# Redesigning a nanobody against YbeD

The target is the proposed lipoate regulatory protein YbeD from a Candidatus Manganitrophaceae bacterium, possibly a single domain of it: MNLDDTDQRVLFTYPCEWTYKVIGYQESAIRQAISELVTEKSFEVSFSNKSSTKKYVSLSLDLVLENEEEREAIYMALKQHPAIKMVL

The starting binder is a 122-residue nanobody: QVQLQESGGGLVQPGGSLRLSCSASGSTDNIYTMGWYRQALGKQRELVANINSDGYTTYIDSVKGRFTISRDNAKNMVYLQMNSLKPEDTAVYFCNALAPSPDNPYRYDPYWGQGTQVTVSS

Modelled complex:
């Protein structure tokens, strides 16, 4: 069962705590990208995981989101940055 | 708490130069990044240049080769040298800093200055 089924939609109540998993090749480059893009609110960044092939690193970006528009804007900004390969 | 104060904005003709300065005061230990952002009329605020505590710099493509960011950690100052100014560089320029939260040293809080107007016009 995936969350996109019509009878299992996930609804978020804002403001809410949110975690993006931000994946790329170099931790320092990912941290720098986040600092350039997340400029309007407080955030934490911590090491999350390294892939089994050790090619990718995953960082957790934690912040409080005020609404869906903000969540999508941050997601799109992160996704489009050259240092970032995937955002979950 | 960090307080930021910009200076150096003004009116300049195309091809001219300006140097922006930003002074940080307050809890300035461990400021991670300082940077310059700009907002032209009717536009979203955009990165211009950023510099972290290690001296690593980032620039948007439209200013590369014309603008230089530098940082004096002893004075808690960041500078933006703007050369070969063009009308499209007209904007309010804001200083930004990221610093650890007073309550949680693992969380970074953003701080913004009031902005300084730069106008490039004949």
């Amino acid at each position: 069962m995936n969350l996109d089924d019509t009878d299992q939609r996930v609804l978020f109540t804002y403001p809410c705590e949110w975690t993006y998993k931000v994946i790329g090749y170099q931790e320092s480059a990912i941290r720098q990208a986040i600092s350039e893009l997340v400029t309007e609110k407080s955030f934490e960044v911590s090491f999350s995981n390294k892939s089994s092939t050790k090619k990718y690193v995953s960082l957790s970006l934690d912040l409080v989101l005020e609404n869906e528009e903000e969540r999508e804007a941050i997601y799109m900004a992160l996704k489009q940055h050259p240092a970032i390969k995937m955002v979950l | 708490q960090v307080q930021l104060q910009e200076s150096g904005g003004g009116l300049v003709q195309p091809g001219g130069s300006l140097r922006l300065s930003c002074s940080a005061s307050g809890s300035t230990d461990n400021i991670y990044t300082m940077g310059w952002y700009r907002q032209a009329l009717g536009k979203q605020r955009e990165l211009v240049a950023n510099i972290n505590s290690d001296g690593y710099t980032t620039y948007i493509d439209s200013v590369k080769g014309r603008f230089t960011i530098s940082r004096d950690n002893a004075k808690n100052m960041v500078y933006l040298q703007m050369n070969s100014l063009k009308p499209e560089d007209t904007a309010v320029y804001f200083c930004n800093a990221l610093a650890p939260s007073p309550d949680n040293p693992y969380r970074y809080d953003p701080y913004w200055g009031q902005g300084t107007q730069v106008t490039v016009s004949s």

The site runs from a target helix bearing Gln32, Ser35 and Glu36, through a loop including Thr39 to Ser42, into a strand at Phe43. The binder's CDR2 faces the helix, its framework meets the helix and loop, and CDR3 reaches the loop and strand. Numbering is sequential along each chain, with no antibody scheme applied.

All structures and binding outcomes here are computed predictions, and none comes from an experiment. Each design mutates the parent sequence, meaning the best so far. Residues belong to the binder unless identified as the target's.

## Design 1

For predicted binding, Tyr56 to Ile, Thr58 to Asp and Pro110 to Ile are very harmful together. In the parent, Tyr56 rests against target Gln32, Thr58 hydrogen-bonds to target Glu36, and Pro110 lies along the target loop. The variant cannot be placed reliably, so the cause remains open.

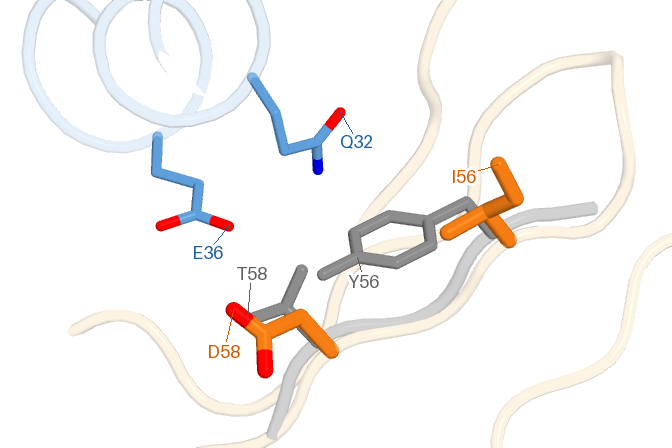
Thr58 to Asp and Tyr56 to Ile are overlaid on the parent pose near target Gln32 and Glu36, with old side chains gray, new ones orange and target residues blue. Only one of the repeated predictions is pictured each time, with dashes for its possible hydrogen bonds; a bond that most other predictions lack is treated as absent in the text.

## Design 2

Combining Tyr32 to Asn, Thr58 to Asp, Pro100 to Ile and Asp109 to Glu gives a predicted gain over the parent. Locally, the changes look unhelpful: Asp58 trades a hydrogen bond for like-charge proximity to target Glu36, Glu109 loses the bond to target Ser42, and neither Asn32 nor Ile100 holds a contact.

Elsewhere in CDR3, Arg107 gives up its packing against target Ser42 and Phe43, but Asn104 now hydrogen-bonds to target Glu44, and Tyr106 pairs backbones with target Val45. This longer hold on the strand may explain the gain. All four mutations carry forward.

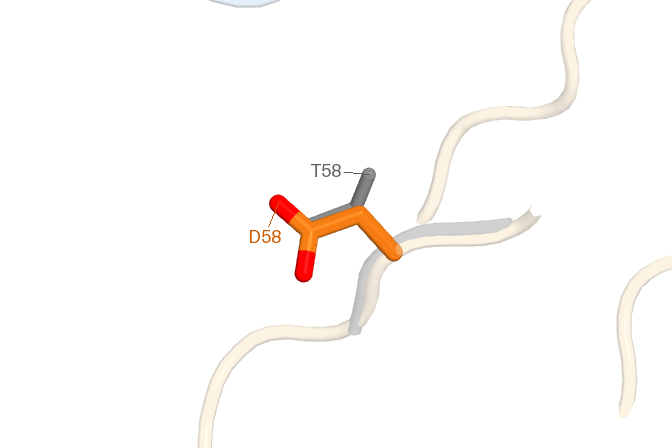
Thr58 to Asp is shown with the old binder laid onto the new pose, and no target residue is near enough to draw.

## Design 3

Following Thr33 to Leu, Asn52 to Ala, Arg107 to Glu and Glu109 to Thr, the binder is predicted to bind far more weakly. No dependable pose emerges. Of the replaced residues, only Arg107 had substantial contact, against target Glu44. Reversing its charge could cause repulsion, although the other mutations may contribute.

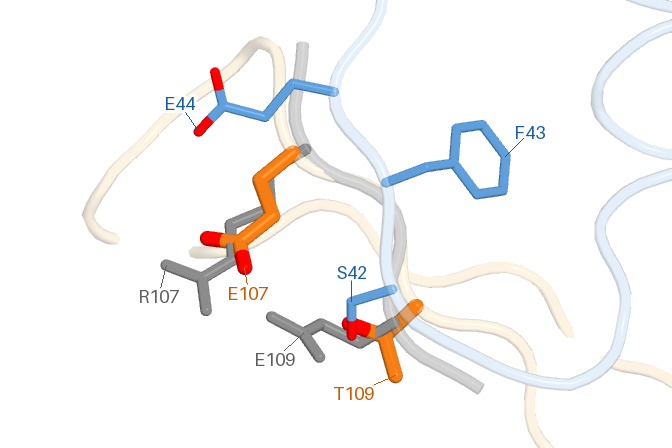
Arg107 to Glu and Glu109 to Thr are shown with target Ser42, Phe43 and Glu44.

## Design 4

With Leu98 to Asn, Arg107 to Lys and Glu109 to Arg, the modelled binder engages the target far less readily. Its position is unresolved. Leu98 had nestled against target Ser35 and Phe43, and a polar amide plausibly suits that aromatic neighbor poorly. Arg109 also reverses a charge beside target Ser42.

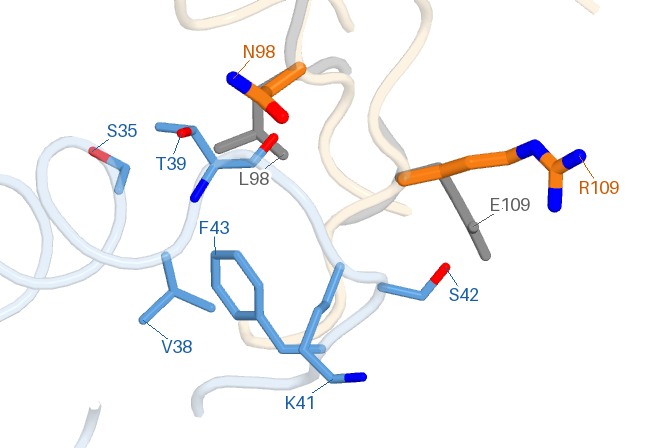
Leu98 to Asn and Glu109 to Arg are overlaid on the parent pose near target Ser35, Ser42 and Phe43.

## Design 5

Asn32 to Lys with Asn96 to Arg is predicted to be very harmful to binding. Asn32 had no lasting contact and Asn96 only grazed target Thr39. Long cationic side chains might be hard to accommodate, but without a trustworthy pose the contacts offer no explanation.

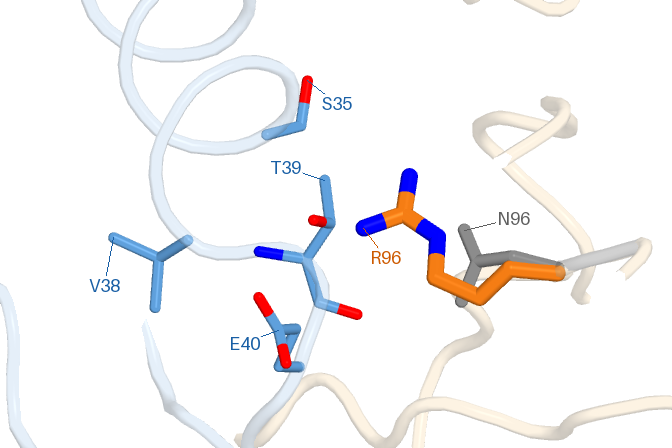
Asn96 to Arg is overlaid on the parent pose near target Ser35, Val38, Thr39 and Glu40.

## Design 6

For Asn52 to Leu, Tyr56 to Lys, Tyr106 to Phe and Arg107 to Ser, the computed result is a large loss relative to the parent. The complex is poorly defined. The mutations alter residues touching both the target helix (Tyr56) and strand (Tyr106 and Arg107), so either region could be responsible.

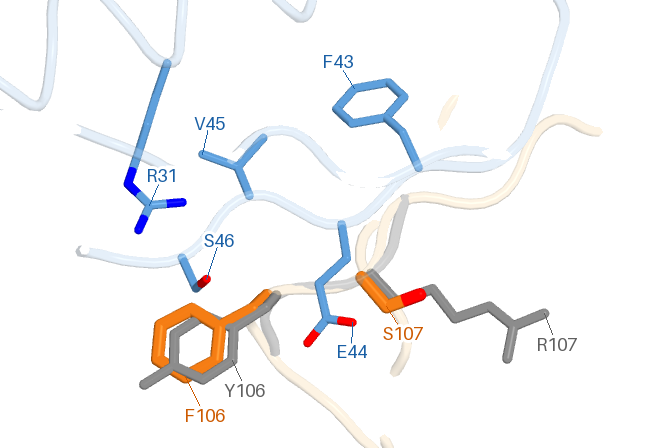
Tyr106 to Phe and Arg107 to Ser are shown with target Arg31 and Phe43 through Ser46.

## Design 7

After Asn32 to Ile, Arg107 to Lys, Tyr108 to Trp and Pro110 to Thr, binding is expected to be far weaker. No convincing pose is found. Tyr108 had paired backbones with target Phe43 and leaned against it. A bulkier ring, together with the loss of a rigid proline nearby, may upset that alignment.

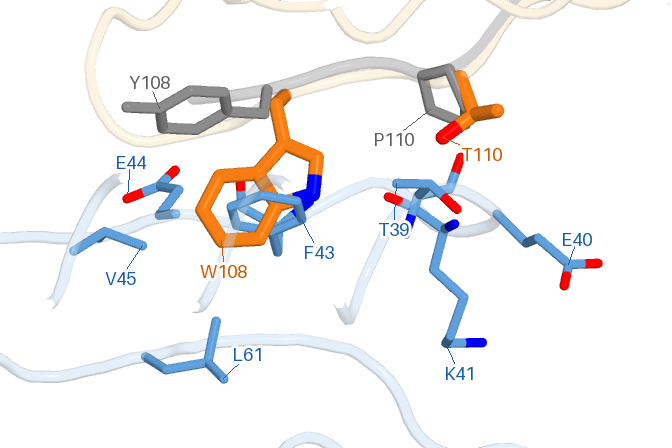
Tyr108 to Trp and Pro110 to Thr are overlaid on the parent pose near target Thr39, Lys41, Phe43 and Val45.

## Design 8

Carrying Asn50 to Leu and Tyr106 to Phe, the binder is predicted to bind less readily. Leu50 only brushes target Gln32 and Glu36, while Phe106 keeps the backbone bond to target Val45 and the contact with target Ser46. These nearly unchanged contacts do not explain the loss.

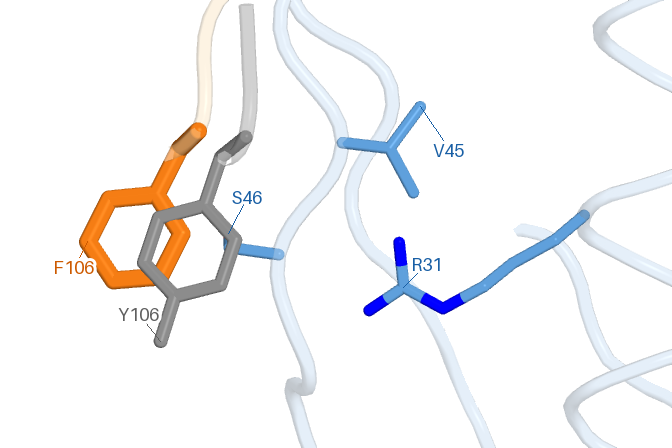
Tyr106 to Phe is shown with target Arg31, Val45 and Ser46.

## Design 9

For modelled binding, Asn96 to Gly with Pro110 to Met is harmful. Gly96 loses a faint contact with target Thr39. Met110 lies against target Glu40 and Lys41 and gains a backbone hydrogen bond to target Ser42, and framework Tyr37 adds loop contacts.

However, Arg45 loses its salt bridge to target Glu40, and Arg107 leaves target Glu44. Those losses may outweigh both the new contacts and the relief of Asp58's unfavorable charge pairing.

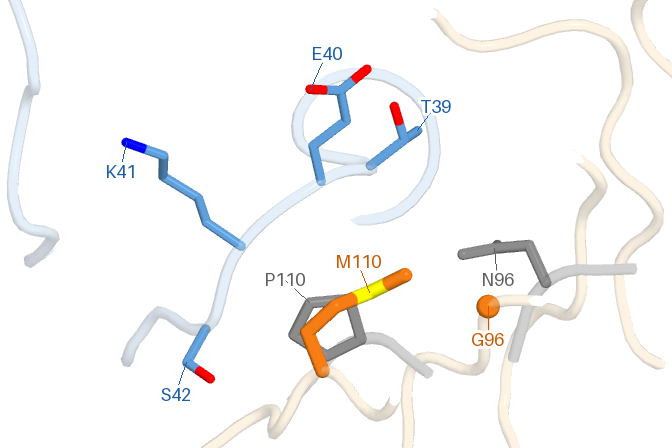
Pro110 to Met and Asn96 to Gly are shown with target Thr39 through Ser42.

## Design 10

The variant with Thr57 to Pro, Asp58 to Thr and Leu98 to Ile shows a predicted gain over the parent. Restored Thr58 hydrogen-bonds to target Glu36, replacing a like-charge encounter. Pro57 makes no lasting contact, and Ile98 keeps target Ser35 but loses target Phe43.

Asn50 also settles against target Glu36, and Tyr108 gains a hydrogen bond to target Arg31. Removing the charge conflict is a plausible reason for the gain, though it is not isolated. This becomes the parent sequence.

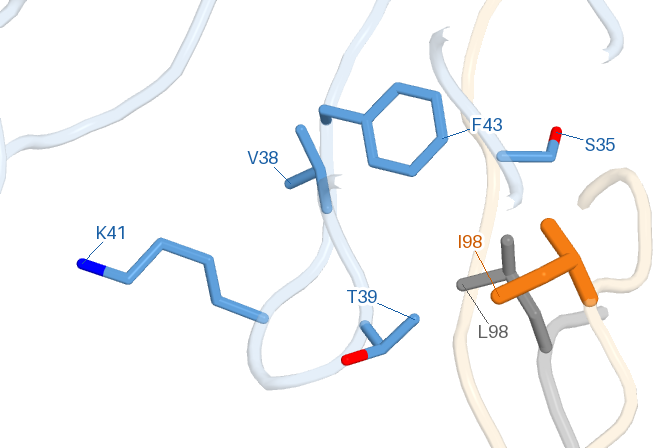
Leu98 to Ile is shown with target Ser35, Val38, Thr39 and Phe43.

## Design 11

Following Thr33 to Val, Ile98 to Val, Asn104 to Asp and Arg107 to Lys, predicted binding is weaker. Both valines contact target Ser35, but the interactions with target Glu44 deteriorate. Asp104 replaces a hydrogen bond with a nearby negative charge, and Lys107 touches the glutamate without keeping arginine's salt bridge. Poorer charge matching is the likely cost.

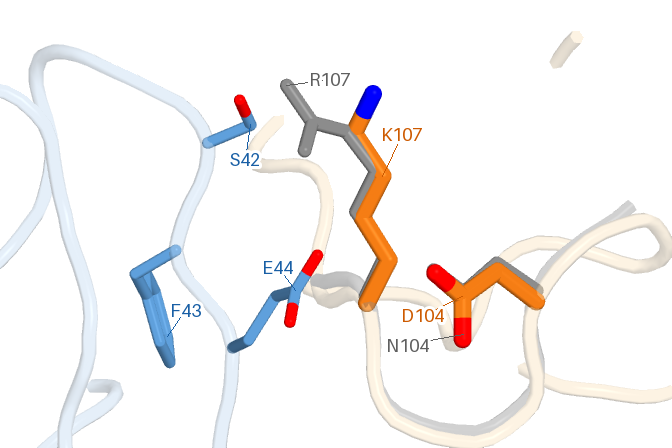
Arg107 to Lys and Asn104 to Asp are shown with target Ser42, Phe43 and Glu44.

## Design 12

With Asn50 to Gly and Glu109 to Asp, the binder is expected to bind more readily. The shorter Asp109 recovers the hydrogen bond to target Ser42, suggesting that reach matters here. Gly50 only skims the target helix, and Arg107 no longer rests against target Glu44. Removing the side chain at 50 might let CDR2 settle closer, but the mutations' effects are not separated. Both enter the parent sequence.

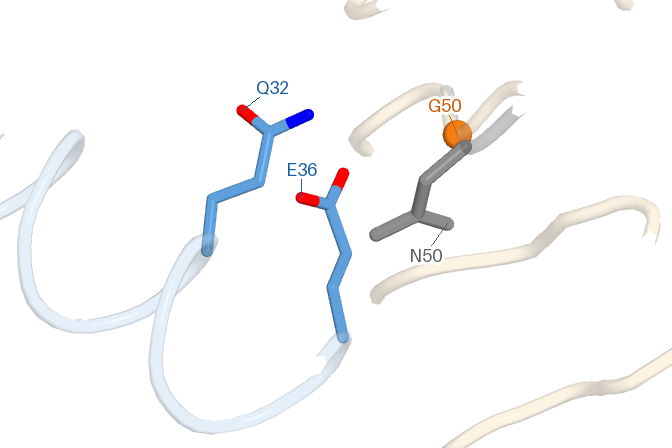
Asn50 to Gly is shown with target Gln32 and Glu36.

## Design 13

Tyr108 to Gln with Asp109 to Trp proves very harmful to predicted binding. The binder has no reliable placement. Tyr108's ring had covered target Phe43 and Val45, which glutamine would do poorly, and tryptophan puts bulk where a small acid bonded to target Ser42.

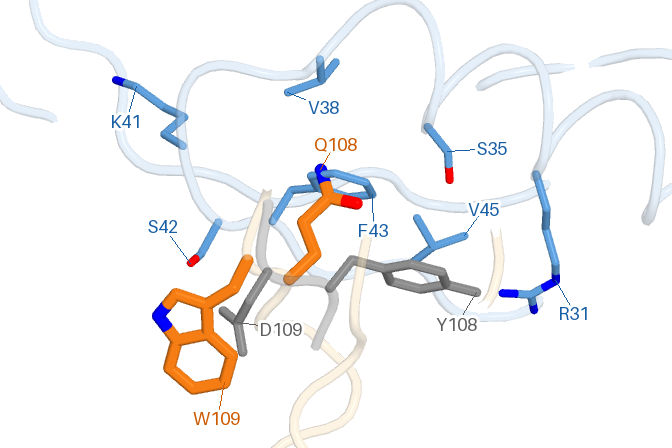
Tyr108 to Gln and Asp109 to Trp are overlaid on the parent pose near target Arg31, Ser42, Phe43 and Val45.

## Design 14

For Gly50 to Ser, Tyr56 to Leu and Tyr108 to Lys, the prediction is a large loss against the parent. The pose is uncertain. Lys108 would replace a hydrogen-bonding ring with a positive charge near target Arg31. The other mutations may disturb CDR2, where Tyr56 had a backbone bond to target Gln32.

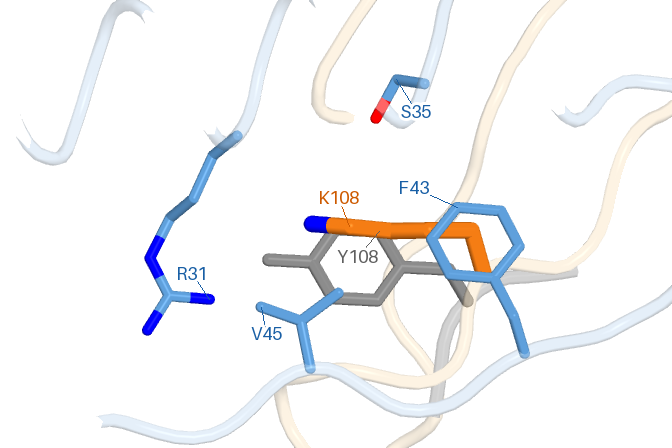
Tyr108 to Lys is overlaid on the parent pose near target Arg31, Ser35, Phe43 and Val45.

## Design 15

After Tyr106 to Trp and Arg107 to Lys, the binder is computed to bind far more weakly. No credible complex results. In this parent, Tyr106 lies against target Val45 and Ser46, and Arg107 hydrogen-bonds to target Ser42. Both substitutions look conservative, yet the strand may demand a particular ring size or guanidinium geometry.

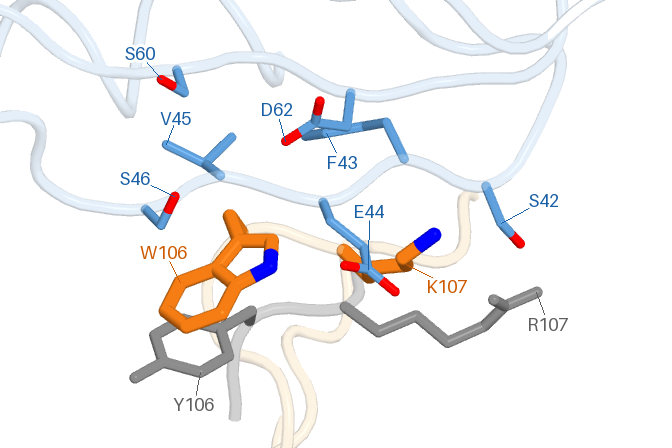
Tyr106 to Trp and Arg107 to Lys are overlaid on the parent pose near target Ser42 through Ser46.

## Design 16

Bearing Asn52 to Lys and Asn96 to Ser, the binder is predicted to engage the target far less readily. Its orientation cannot be established. Asn52 hydrogen-bonds to target Gln32 in this parent, a fit that lysine may not reproduce. Asn96 only grazes target Thr39, though it could help support CDR3.

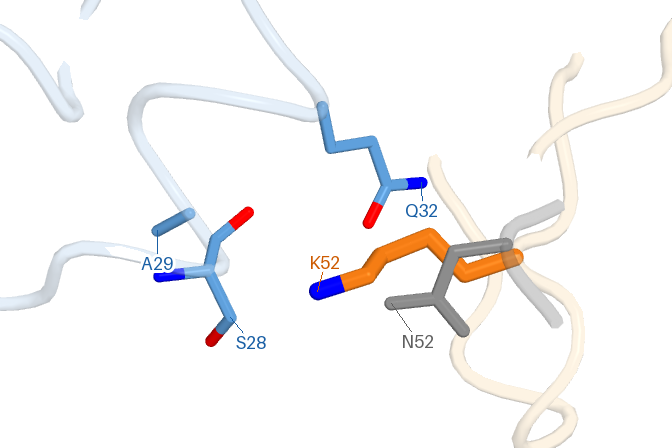
Asn52 to Lys is overlaid on the parent pose near target Ser28, Ala29 and Gln32.

## Design 17

For predicted binding, Thr58 to Ala, Tyr106 to Thr and Tyr108 to Gly are very harmful together. No pose can be trusted. The mutations remove the hydroxyl that bonded to target Glu36 and both rings along the target strand. Backbone pairing remains chemically possible, but probably needs side-chain support.

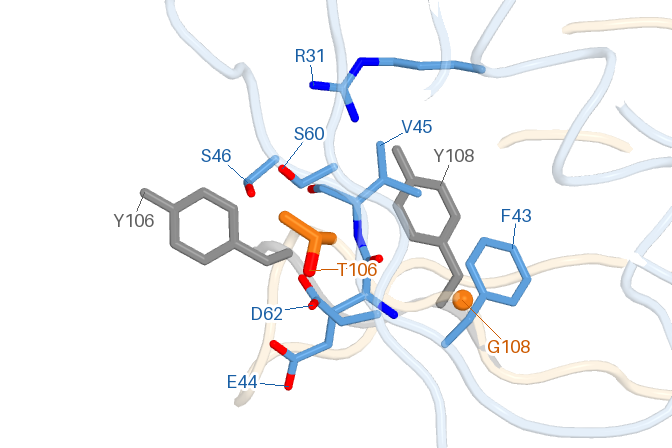
Tyr106 to Thr and Tyr108 to Gly are overlaid on the parent pose near target Arg31 and Phe43 through Ser46.

## Design 18

Reverting Gly50 to Asn, Pro57 to Thr and Ile98 to Leu gives a predicted loss relative to the parent. Leu98 contacts target Ser35 and Phe43, as Ile98 does in this parent, and Asn50 only brushes the helix. Despite new contacts from Thr58 and Arg107, Asn52 loses its bond to target Gln32 and Thr33 leaves target Ser35. The reverted positions may therefore matter through how they seat their neighbors.

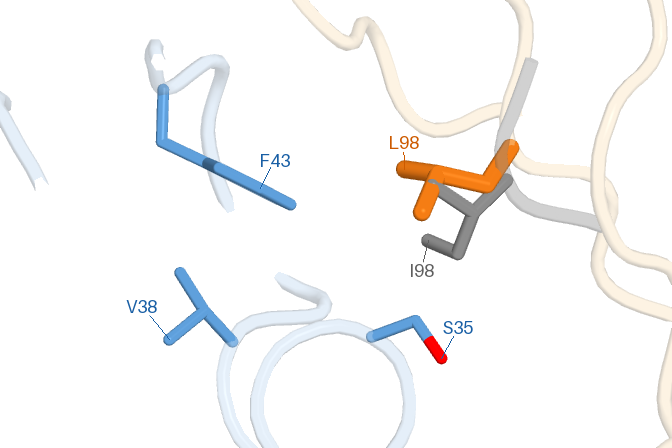
Ile98 to Leu is shown with target Ser35, Val38 and Phe43.

## The final sequence and what the target favors

Design 12 is the best overall, with a confidently modelled interface and far better predicted binding than the start. It retains Tyr32 to Asn, Asn50 to Gly, Thr57 to Pro, Leu98 to Ile and Pro100 to Ile.

Its sequence is: QVQLQESGGGLVQPGGSLRLSCSASGSTDNINTMGWYRQALGKQRELVAGINSDGYPTYIDSVKGRFTISRDNAKNMVYLQMNSLKPEDTAVYFCNAIAISPDNPYRYDPYWGQGTQVTVSS

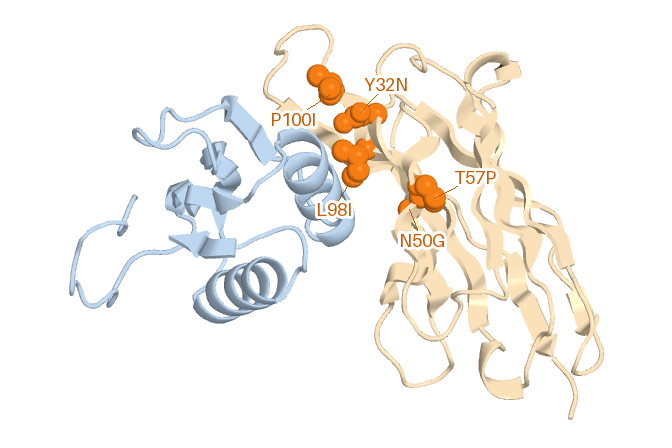
The final complex shows the target in pale blue and the binder in pale orange, with side chains that differ from the start as orange spheres.

Along the target strand, the predictions favor tyrosines at 106 and 108, pairing backbones with target Val45 and Phe43, with Tyr108 also bonding to target Arg31. Neutral Asn104 suits target Glu44, while Arg107 and the short Asp109 suit target Ser42.

At the target helix, they favor Asn52 and Tyr56 beside target Gln32, a threonine hydroxyl at 58 for target Glu36, glycine at 50, and aliphatic Ile98 against target Ser35 and Phe43. The target loop is held by Pro110 and framework Tyr37 and Trp112, with Arg45 balancing target Glu40.

The predictions argue against acids facing the target's glutamates, although Asp58 was tolerated in one improving design. They also disfavor replacing the interface tyrosines, Arg107, Pro110, Asn52 or Asn96. Because every design combines mutations, these preferences describe side chains working together, and their individual contributions remain uncertain.